The binder covers a largely helical surface on a mobilization protein from Bacteroidaceae. Arginines line this surface, with an aspartate and a pair of aromatic rings toward one end and a patch of aliphatic and small polar side chains toward the other.

The target sequence is MDANNKNVIFALSLRQEISMSNDKELKARIKELEEDLQFYLRRHHQLSSRSRNMKAVVEAEIKRLEEEIKSLGGKLY

The starting design, a minibinder of 73 residues, is MSNREKRMILKLRLGELTDKAKRLDKKEREVKAANPGAPKKLAAIEAQIEATFDIFNSRVEAVAATPKNDEDA

Predicted structure:
């Protein structure tokens, strides 16, 4: 009887630790992606004005970053 | 060197240039926050950013000019 209660409490505690670690990793990854996104937004004109190919690369990277941030943010909630 | 290998090397170089530009951009923001009256240092960092973007554009143009299909070469 008491051993079954300890196993359930241990399993619940382990699940909680895994969830907290995953959320911390997701938040850190989102922060990294947001910093990269802000860099491209700040420098968009300087990069995009250099050529059509440069504009396409920068705009594709911005879209990729926005989509990944949205996807990871959905996993937090 | 094959066209596929040339494109791979050019893309690796783009990653290096992007990382350099991000470090310079961060340095510029830190200098501006810490030393708001230091226009010569900020101008020097901005010039390095512009030079890095010129090289980045040159590599992007080289990738666009490299044929994608080695089988047709």
């Amino acid at each position: 009887m008491d051993a079954n209660n300890k196993n359930v409490i241990f399993a619940l505690s382990l699940r909680q630790e895994i969830s907290m670690s995953n959320d911390k990793e997701l938040k850190a990854r989102i922060k990294e992606l947001e910093e990269d996104l802000q860099f491209y937004l700040r420098r968009h004109h300087q990069l995009s004005s250099r050529s059509r190919n440069m504009k396409a690369v920068v705009e594709a990277e911005i879209k990729r970053l926005e989509e990944e941030i949205k996807s990871l943010g959905g996993k937090l909630y | 060197m094959s066209n596929r290998e040339k494109r791979m090397i050019l893309k690796l170089r783009l990653g290096e240039l992007t990382d350099k530009a991000k470090r310079l951009d961060k340095k510029e923001r830190e200098v501006k926050a810490a030393n708001p009256g230091a226009p010569k240092k900020l101008a020097a960092i901005e010039a390095q950013i512009e030079a890095t973007f010129d090289i980045f554009n040159s590599r992007v143009e080289a990738v666009a000019a490299t044929p994608k299909n080695d089988e047709d070469a």

All structures and binding effects described here are computed predictions, not measurements. In the starting complex, the binder's first helix lies against target Asp36, Phe39, Arg42 and Arg43. Its second helix follows the target from Arg43 past Arg50 to Met54 and Val57, setting binder Phe53 among target Phe39, Arg43, Gln46, Leu47 and Arg50. Each step makes one mutation in the best design so far.

The first step is E61Q. Versus the starting design, this variant is predicted to bind about equally well. Binder Glu61, on the second helix, hydrogen bonds to target Ser51 and Asn53 and rests against the latter. Glutamine keeps only the hydrogen bond to Asn53, while binder Asn57 gains contact with target Met54. The charge at position 61 seems dispensable, but with no advantage to the change, glutamate stays.

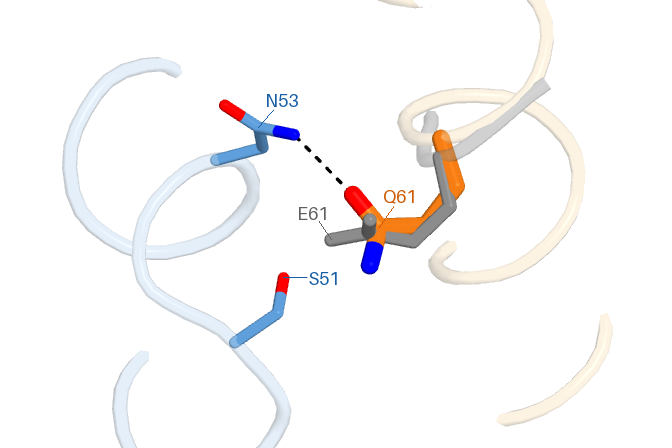
E61Q beside target Ser51 and Asn53, with the old side chain in gray, the new one in orange and target residues in blue. Throughout, dashed lines are the polar contacts of just the one model drawn; the text counts only contacts that most of the models share.

For D25G, predicted binding to the target is far lower. From the first helix, binder Asp25 lies against target Phe39 and forms salt bridges with Arg42 and Arg43. With glycine there, the binder cannot be placed on the target with any confidence. Glycine removes a carboxylate well suited to neighboring arginines, and its flexibility tends to destabilize helices, so both effects may contribute. Asp25 is retained.

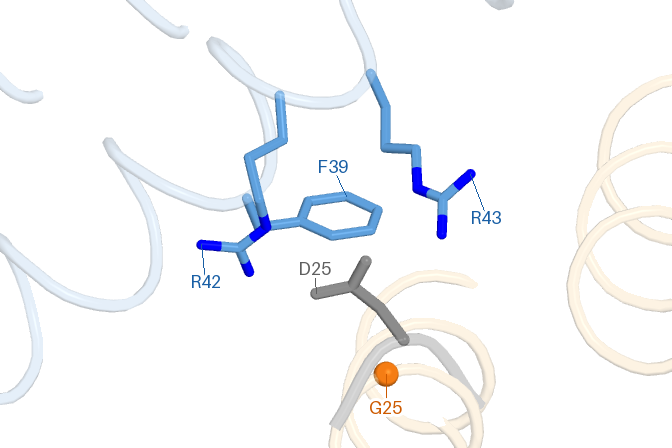
D25G, with the variant overlaid on the earlier design's pose, beside target Phe39, Arg42 and Arg43.

After R59F, the binder is expected to hold the target more tightly than the best design so far does. Neither arginine nor phenylalanine at this second-helix position makes a lasting contact with the target. Nearby, binder Asn57 comes to rest on target Met54, and binder Phe56 loses its contact with target Leu47. These shifts do not clearly explain the gain, which may arise within the binder's own fold. R59F is carried forward.

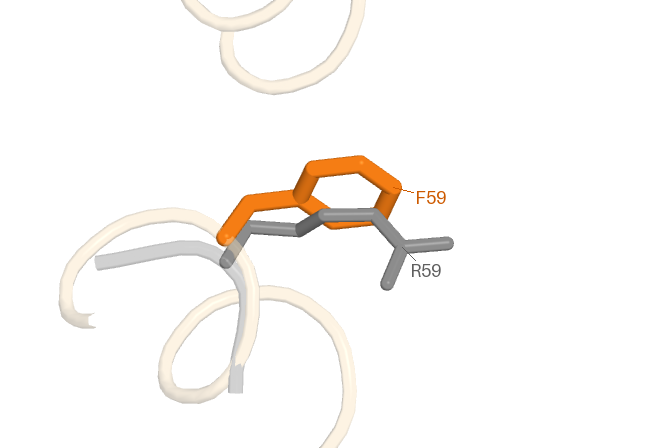
R59F on the binder, with no target residue near enough to be drawn.

Versus the best design so far, K22E is predicted to bind far worse. Binder Lys22, on the first helix, forms a salt bridge with target Asp36 and leans on Phe39, whereas the glutamate variant has no reliably modelled binding position. A likely cause is that the mutation removes the positive partner of Asp36 and puts a repelling charge in its place. Lysine stays.

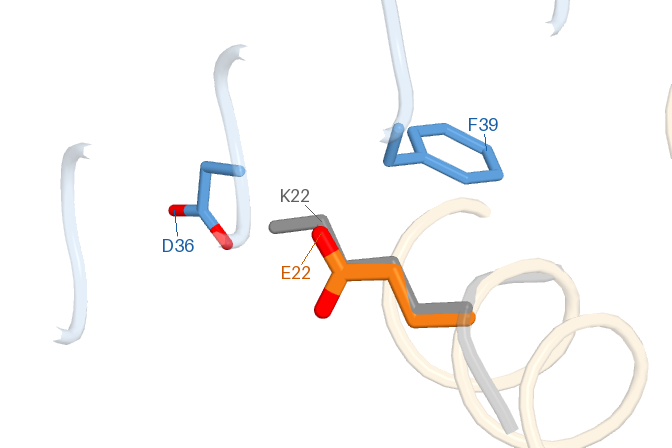
K22E, with the variant overlaid on the earlier design's pose, beside target Asp36 and Phe39.

For R29D, computed binding is lower. Binder Arg29, on the first helix, lies against target Arg42 although both are positive. Aspartate turns this pairing into a salt bridge, but binder Glu46 loses its hydrogen bond to target Gln46. Arginines can stack through their flat guanidinium groups, and the packing of the long side chain may be worth more here than an opposite charge. The mutation is set aside.

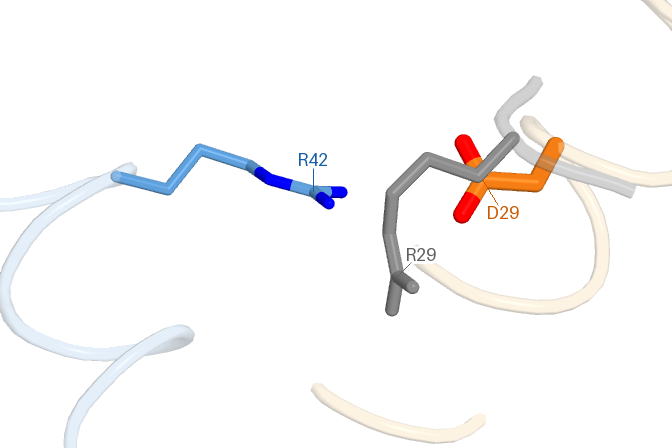
R29D beside target Arg42.

After R29E, the modelled binder holds the target more loosely than the best design so far does. Glutamate reaches farther than aspartate, yet it makes no persistent contact with the target, and binder Asn57 slips off target Met54. Both acids thus fall short of Arg29, which is kept. Like charges close together are not always a defect.

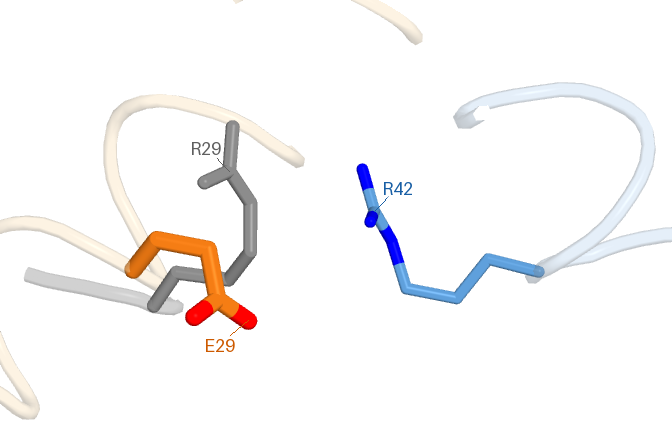
R29E beside target Arg42.

Compared with the best design so far, I49Y is predicted to bind far worse. Binder Ile49, on the second helix, sits against target Arg43. Tyrosine does so too, but the salt bridge between that arginine and binder Asp25 disappears. The bulky ring probably disturbs the placement of Arg43, preserving its own contact at another residue's expense. Isoleucine remains.

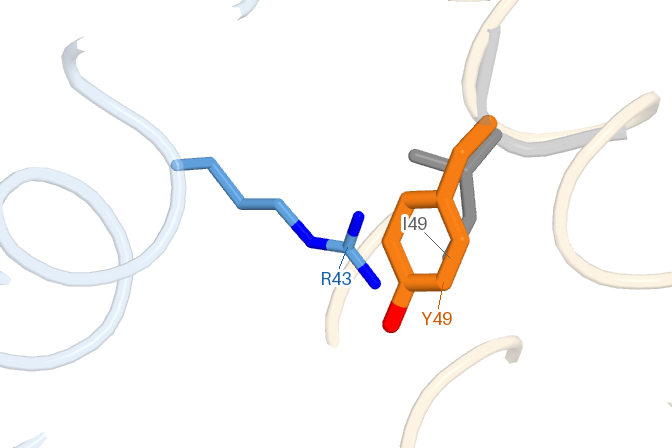
I49Y beside target Arg43.

For V63I, predicted binding is higher. Position 63 lies on the binder's second helix, and neither valine nor isoleucine there engages the target consistently, so the contacts offer no explanation. The extra methylene group might improve packing within the binder, and isoleucine is somewhat better suited to a helix than valine. V63I joins R59F in the best design so far.

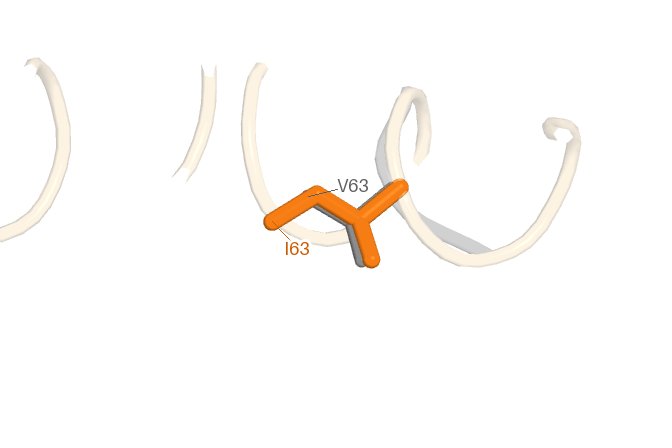
V63I, with the old binder overlaid on the new pose and no target residue near enough to be drawn.

After V60Y, the binder's expected hold on the target is far looser. Binder Val60, on the second helix, nestles against target Asn53, Met54 and Val57. Tyrosine still meets Asn53 and Val57 but no longer Met54. This suggests that the patch suits a compact, nonpolar side chain and cannot seat a long aromatic one in the same way. Val60 is kept.

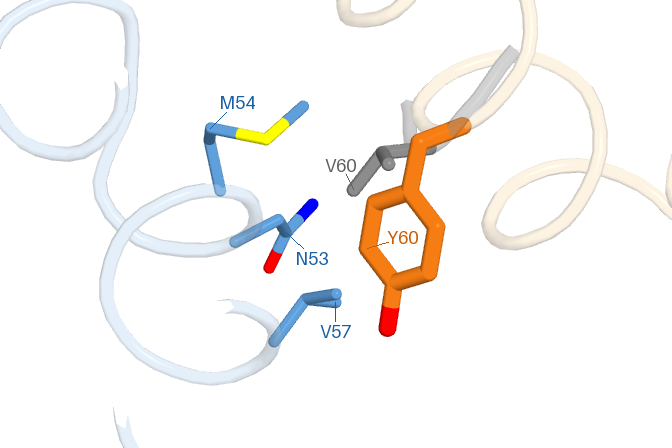
V60Y beside target Asn53, Met54 and Val57.

Versus the best design so far, I49E is computed to bind about equally well. Glutamate replaces the nonpolar contact between binder Ile49 and target Arg43 with a salt bridge. Meanwhile binder Glu46 loses its own salt bridge to Arg43 and its hydrogen bond to target Gln46, and binder Phe53 parts from target Phe39. Gain and losses appear to cancel, and Ile49 stays. Unlike tyrosine, glutamate spares the link between binder Asp25 and Arg43, which may be why it is tolerated.

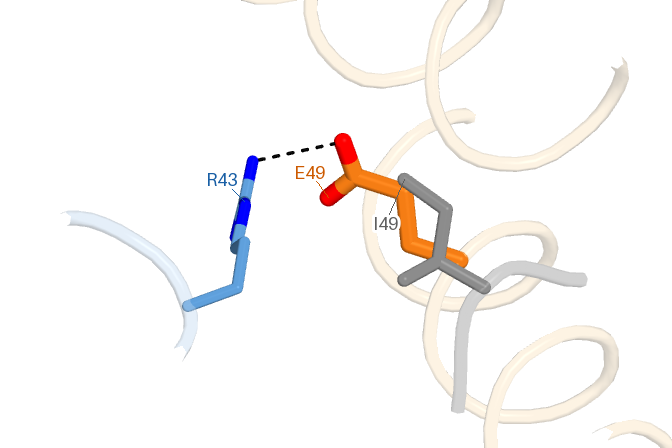
I49E beside target Arg43.

For N57D, predicted binding is essentially steady. Binder Asn57, on the second helix, touches target Arg50 and Met54 and hydrogen bonds to Ser51. Aspartate, nearly identical in shape, does the same and forms no salt bridge with Arg50. Shape and hydrogen bonding seem to matter more here than charge, and the asparagine is left in place.

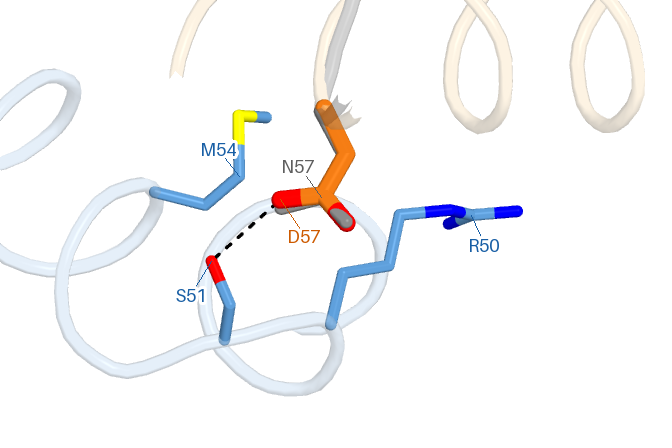
N57D beside target Arg50, Ser51 and Met54.

After T18V, the binder is expected to hold the target about as tightly as before. Binder Thr18, on the first helix, only grazes target Tyr40, as does the similarly sized valine. Exchanging a hydroxyl for a methyl group presumably matters little at so marginal a contact. The mutation is not adopted.

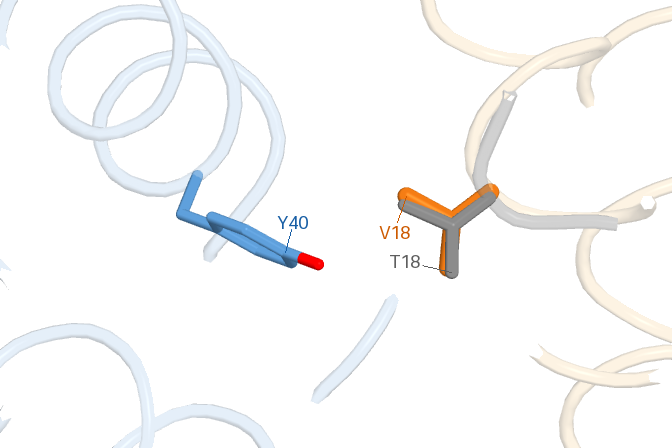
T18V beside target Tyr40.

Against the best design so far, K22Y is predicted to bind far worse. Binder Lys22 pairs with target Asp36 and lies along Phe39, and with tyrosine in its place the arrangement of the complex becomes uncertain. Because a neutral ring fares badly just as glutamate does, repulsion cannot be the whole explanation. The site probably needs the positive charge of lysine, its slender and flexible chain, or both. Lys22 is again retained.

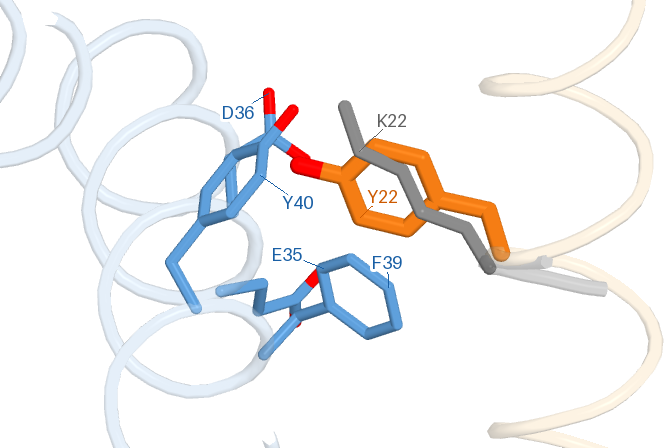
K22Y, with the variant overlaid on the earlier design's pose, beside target Glu35, Asp36, Phe39 and Tyr40.

For T18L, modelled binding is about level. Where binder Thr18 merely brushes target Tyr40, the longer leucine settles against both Phe39 and Tyr40. Leucine is a natural partner for aromatic rings, but the added contact brings no evident benefit, suggesting that this edge of the interface contributes little. Threonine stays.

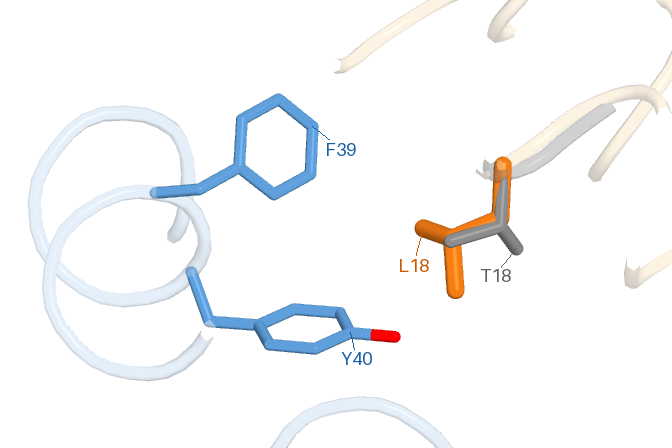
T18L beside target Phe39 and Tyr40.

After F56M, the binder is predicted to hold the target more tightly than the best design so far does. Binder Phe56, on the second helix, rests on target Met54, whereas methionine makes only glancing contact with Leu47 and Met54. Closer contact therefore does not account for the result. A flexible chain may let the surrounding residues seat more comfortably than a rigid ring allows. F56M is carried forward with R59F and V63I.

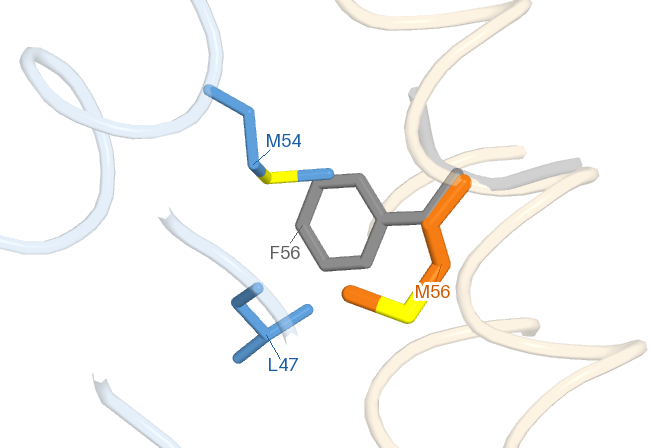
F56M beside target Leu47 and Met54.

Versus the best design so far, E61Y is expected to bind about equally well. The hydrogen bonds from binder Glu61 to target Ser51 and Asn53 are lost, as is its packing against Asn53. Tyrosine lies against Ser51 instead, and binder Asn57 picks up contact with target Met54. Together with E61Q, this points to a permissive position. Glu61 remains.

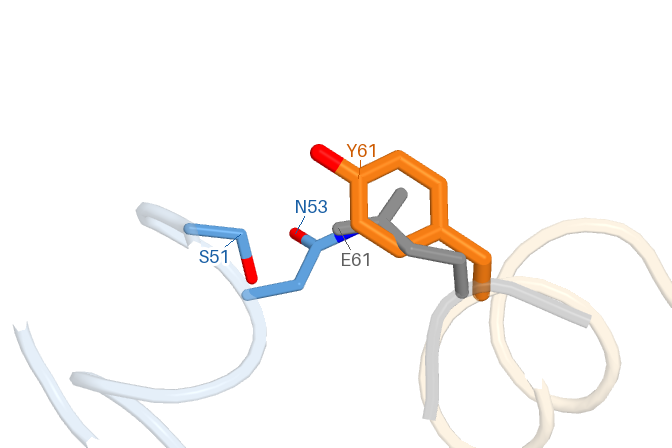
E61Y beside target Ser51 and Asn53.

For D54Q, computed binding is about steady. Binder Asp54, on the second helix, forms a salt bridge with target Arg50, which glutamine scarcely reaches. Binder Glu50 also loses its hydrogen bond to target Gln46. Glu50 still pairs with Arg50, however, and this may make the acid at position 54 redundant. The design keeps Asp54.

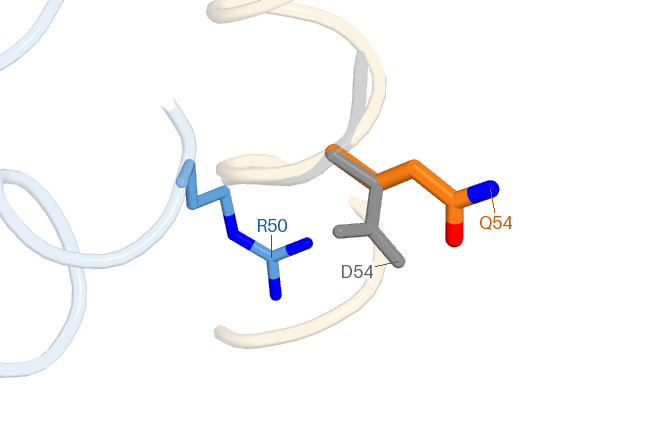
D54Q beside target Arg50.

After E50D, the modelled binder holds the target about as tightly as the best design so far does. Binder Glu50, on the second helix, engages target Arg50 through a salt bridge and a backbone hydrogen bond, and it also hydrogen bonds to Gln46. The shorter aspartate keeps the interactions with Arg50 and gives up Gln46, implying that the latter bond adds little. Glu50 is retained.

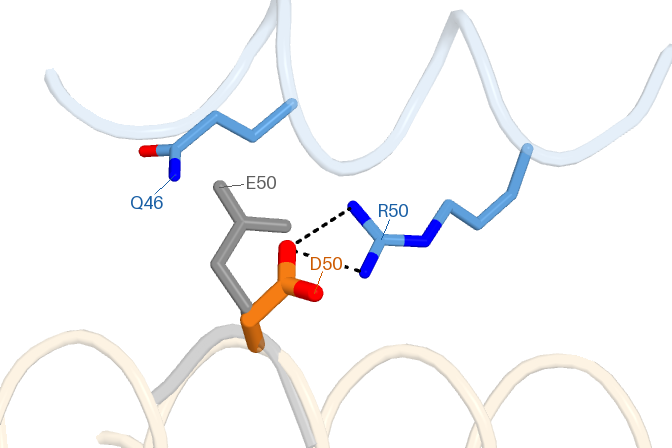
E50D beside target Gln46 and Arg50.

The best design overall is F56M/R59F/V63I. It is predicted to bind far better than the starting design, and its interface is modelled with confidence.

Its sequence is MSNREKRMILKLRLGELTDKAKRLDKKEREVKAANPGAPKKLAAIEAQIEATFDIMNSFVEAIAATPKNDEDA

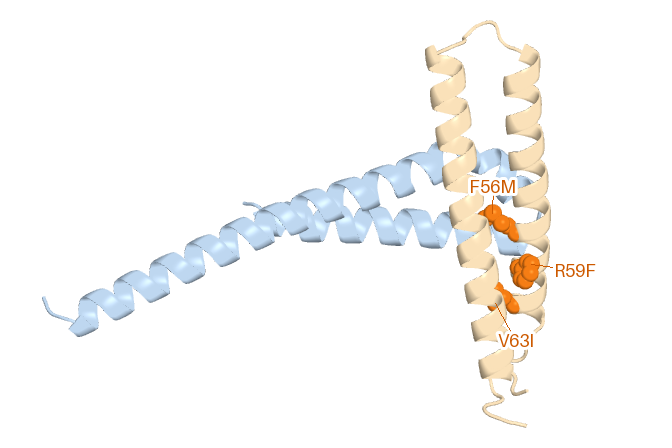
The whole final complex, with the target in pale blue, the binder in pale orange and the side chains changed by F56M/R59F/V63I as orange spheres.

The predictions favor a binder that meets this target with matched charges at one end and compact nonpolar packing at the other. On the binder's first helix, this means lysine at 22 for target Asp36 and aspartate at 25 for target Arg42 and Arg43, both also lying against Phe39. Arginine at 29 is preferred to either acid. On the second helix, valine at 60 suits the patch around target Met54 and Val57, and position 49 accepts isoleucine or glutamate beside target Arg43. Binder Phe53 occupies the center of the interface, although no mutation tests it. Either acid at binder position 50 serves target Arg50, and binder positions 18, 54, 57 and 61 tolerate the substitutions tried.

The predicted gains come from methionine at 56, phenylalanine at 59 and isoleucine at 63, hydrophobic binder residues that touch the target lightly or make no lasting contact with it. The predictions argue against glutamate or tyrosine at 22, glycine at 25, an acid at 29 and a bulky tyrosine at 49 or 60. They also favor judging any new salt bridge to the target's arginines by the contacts it displaces.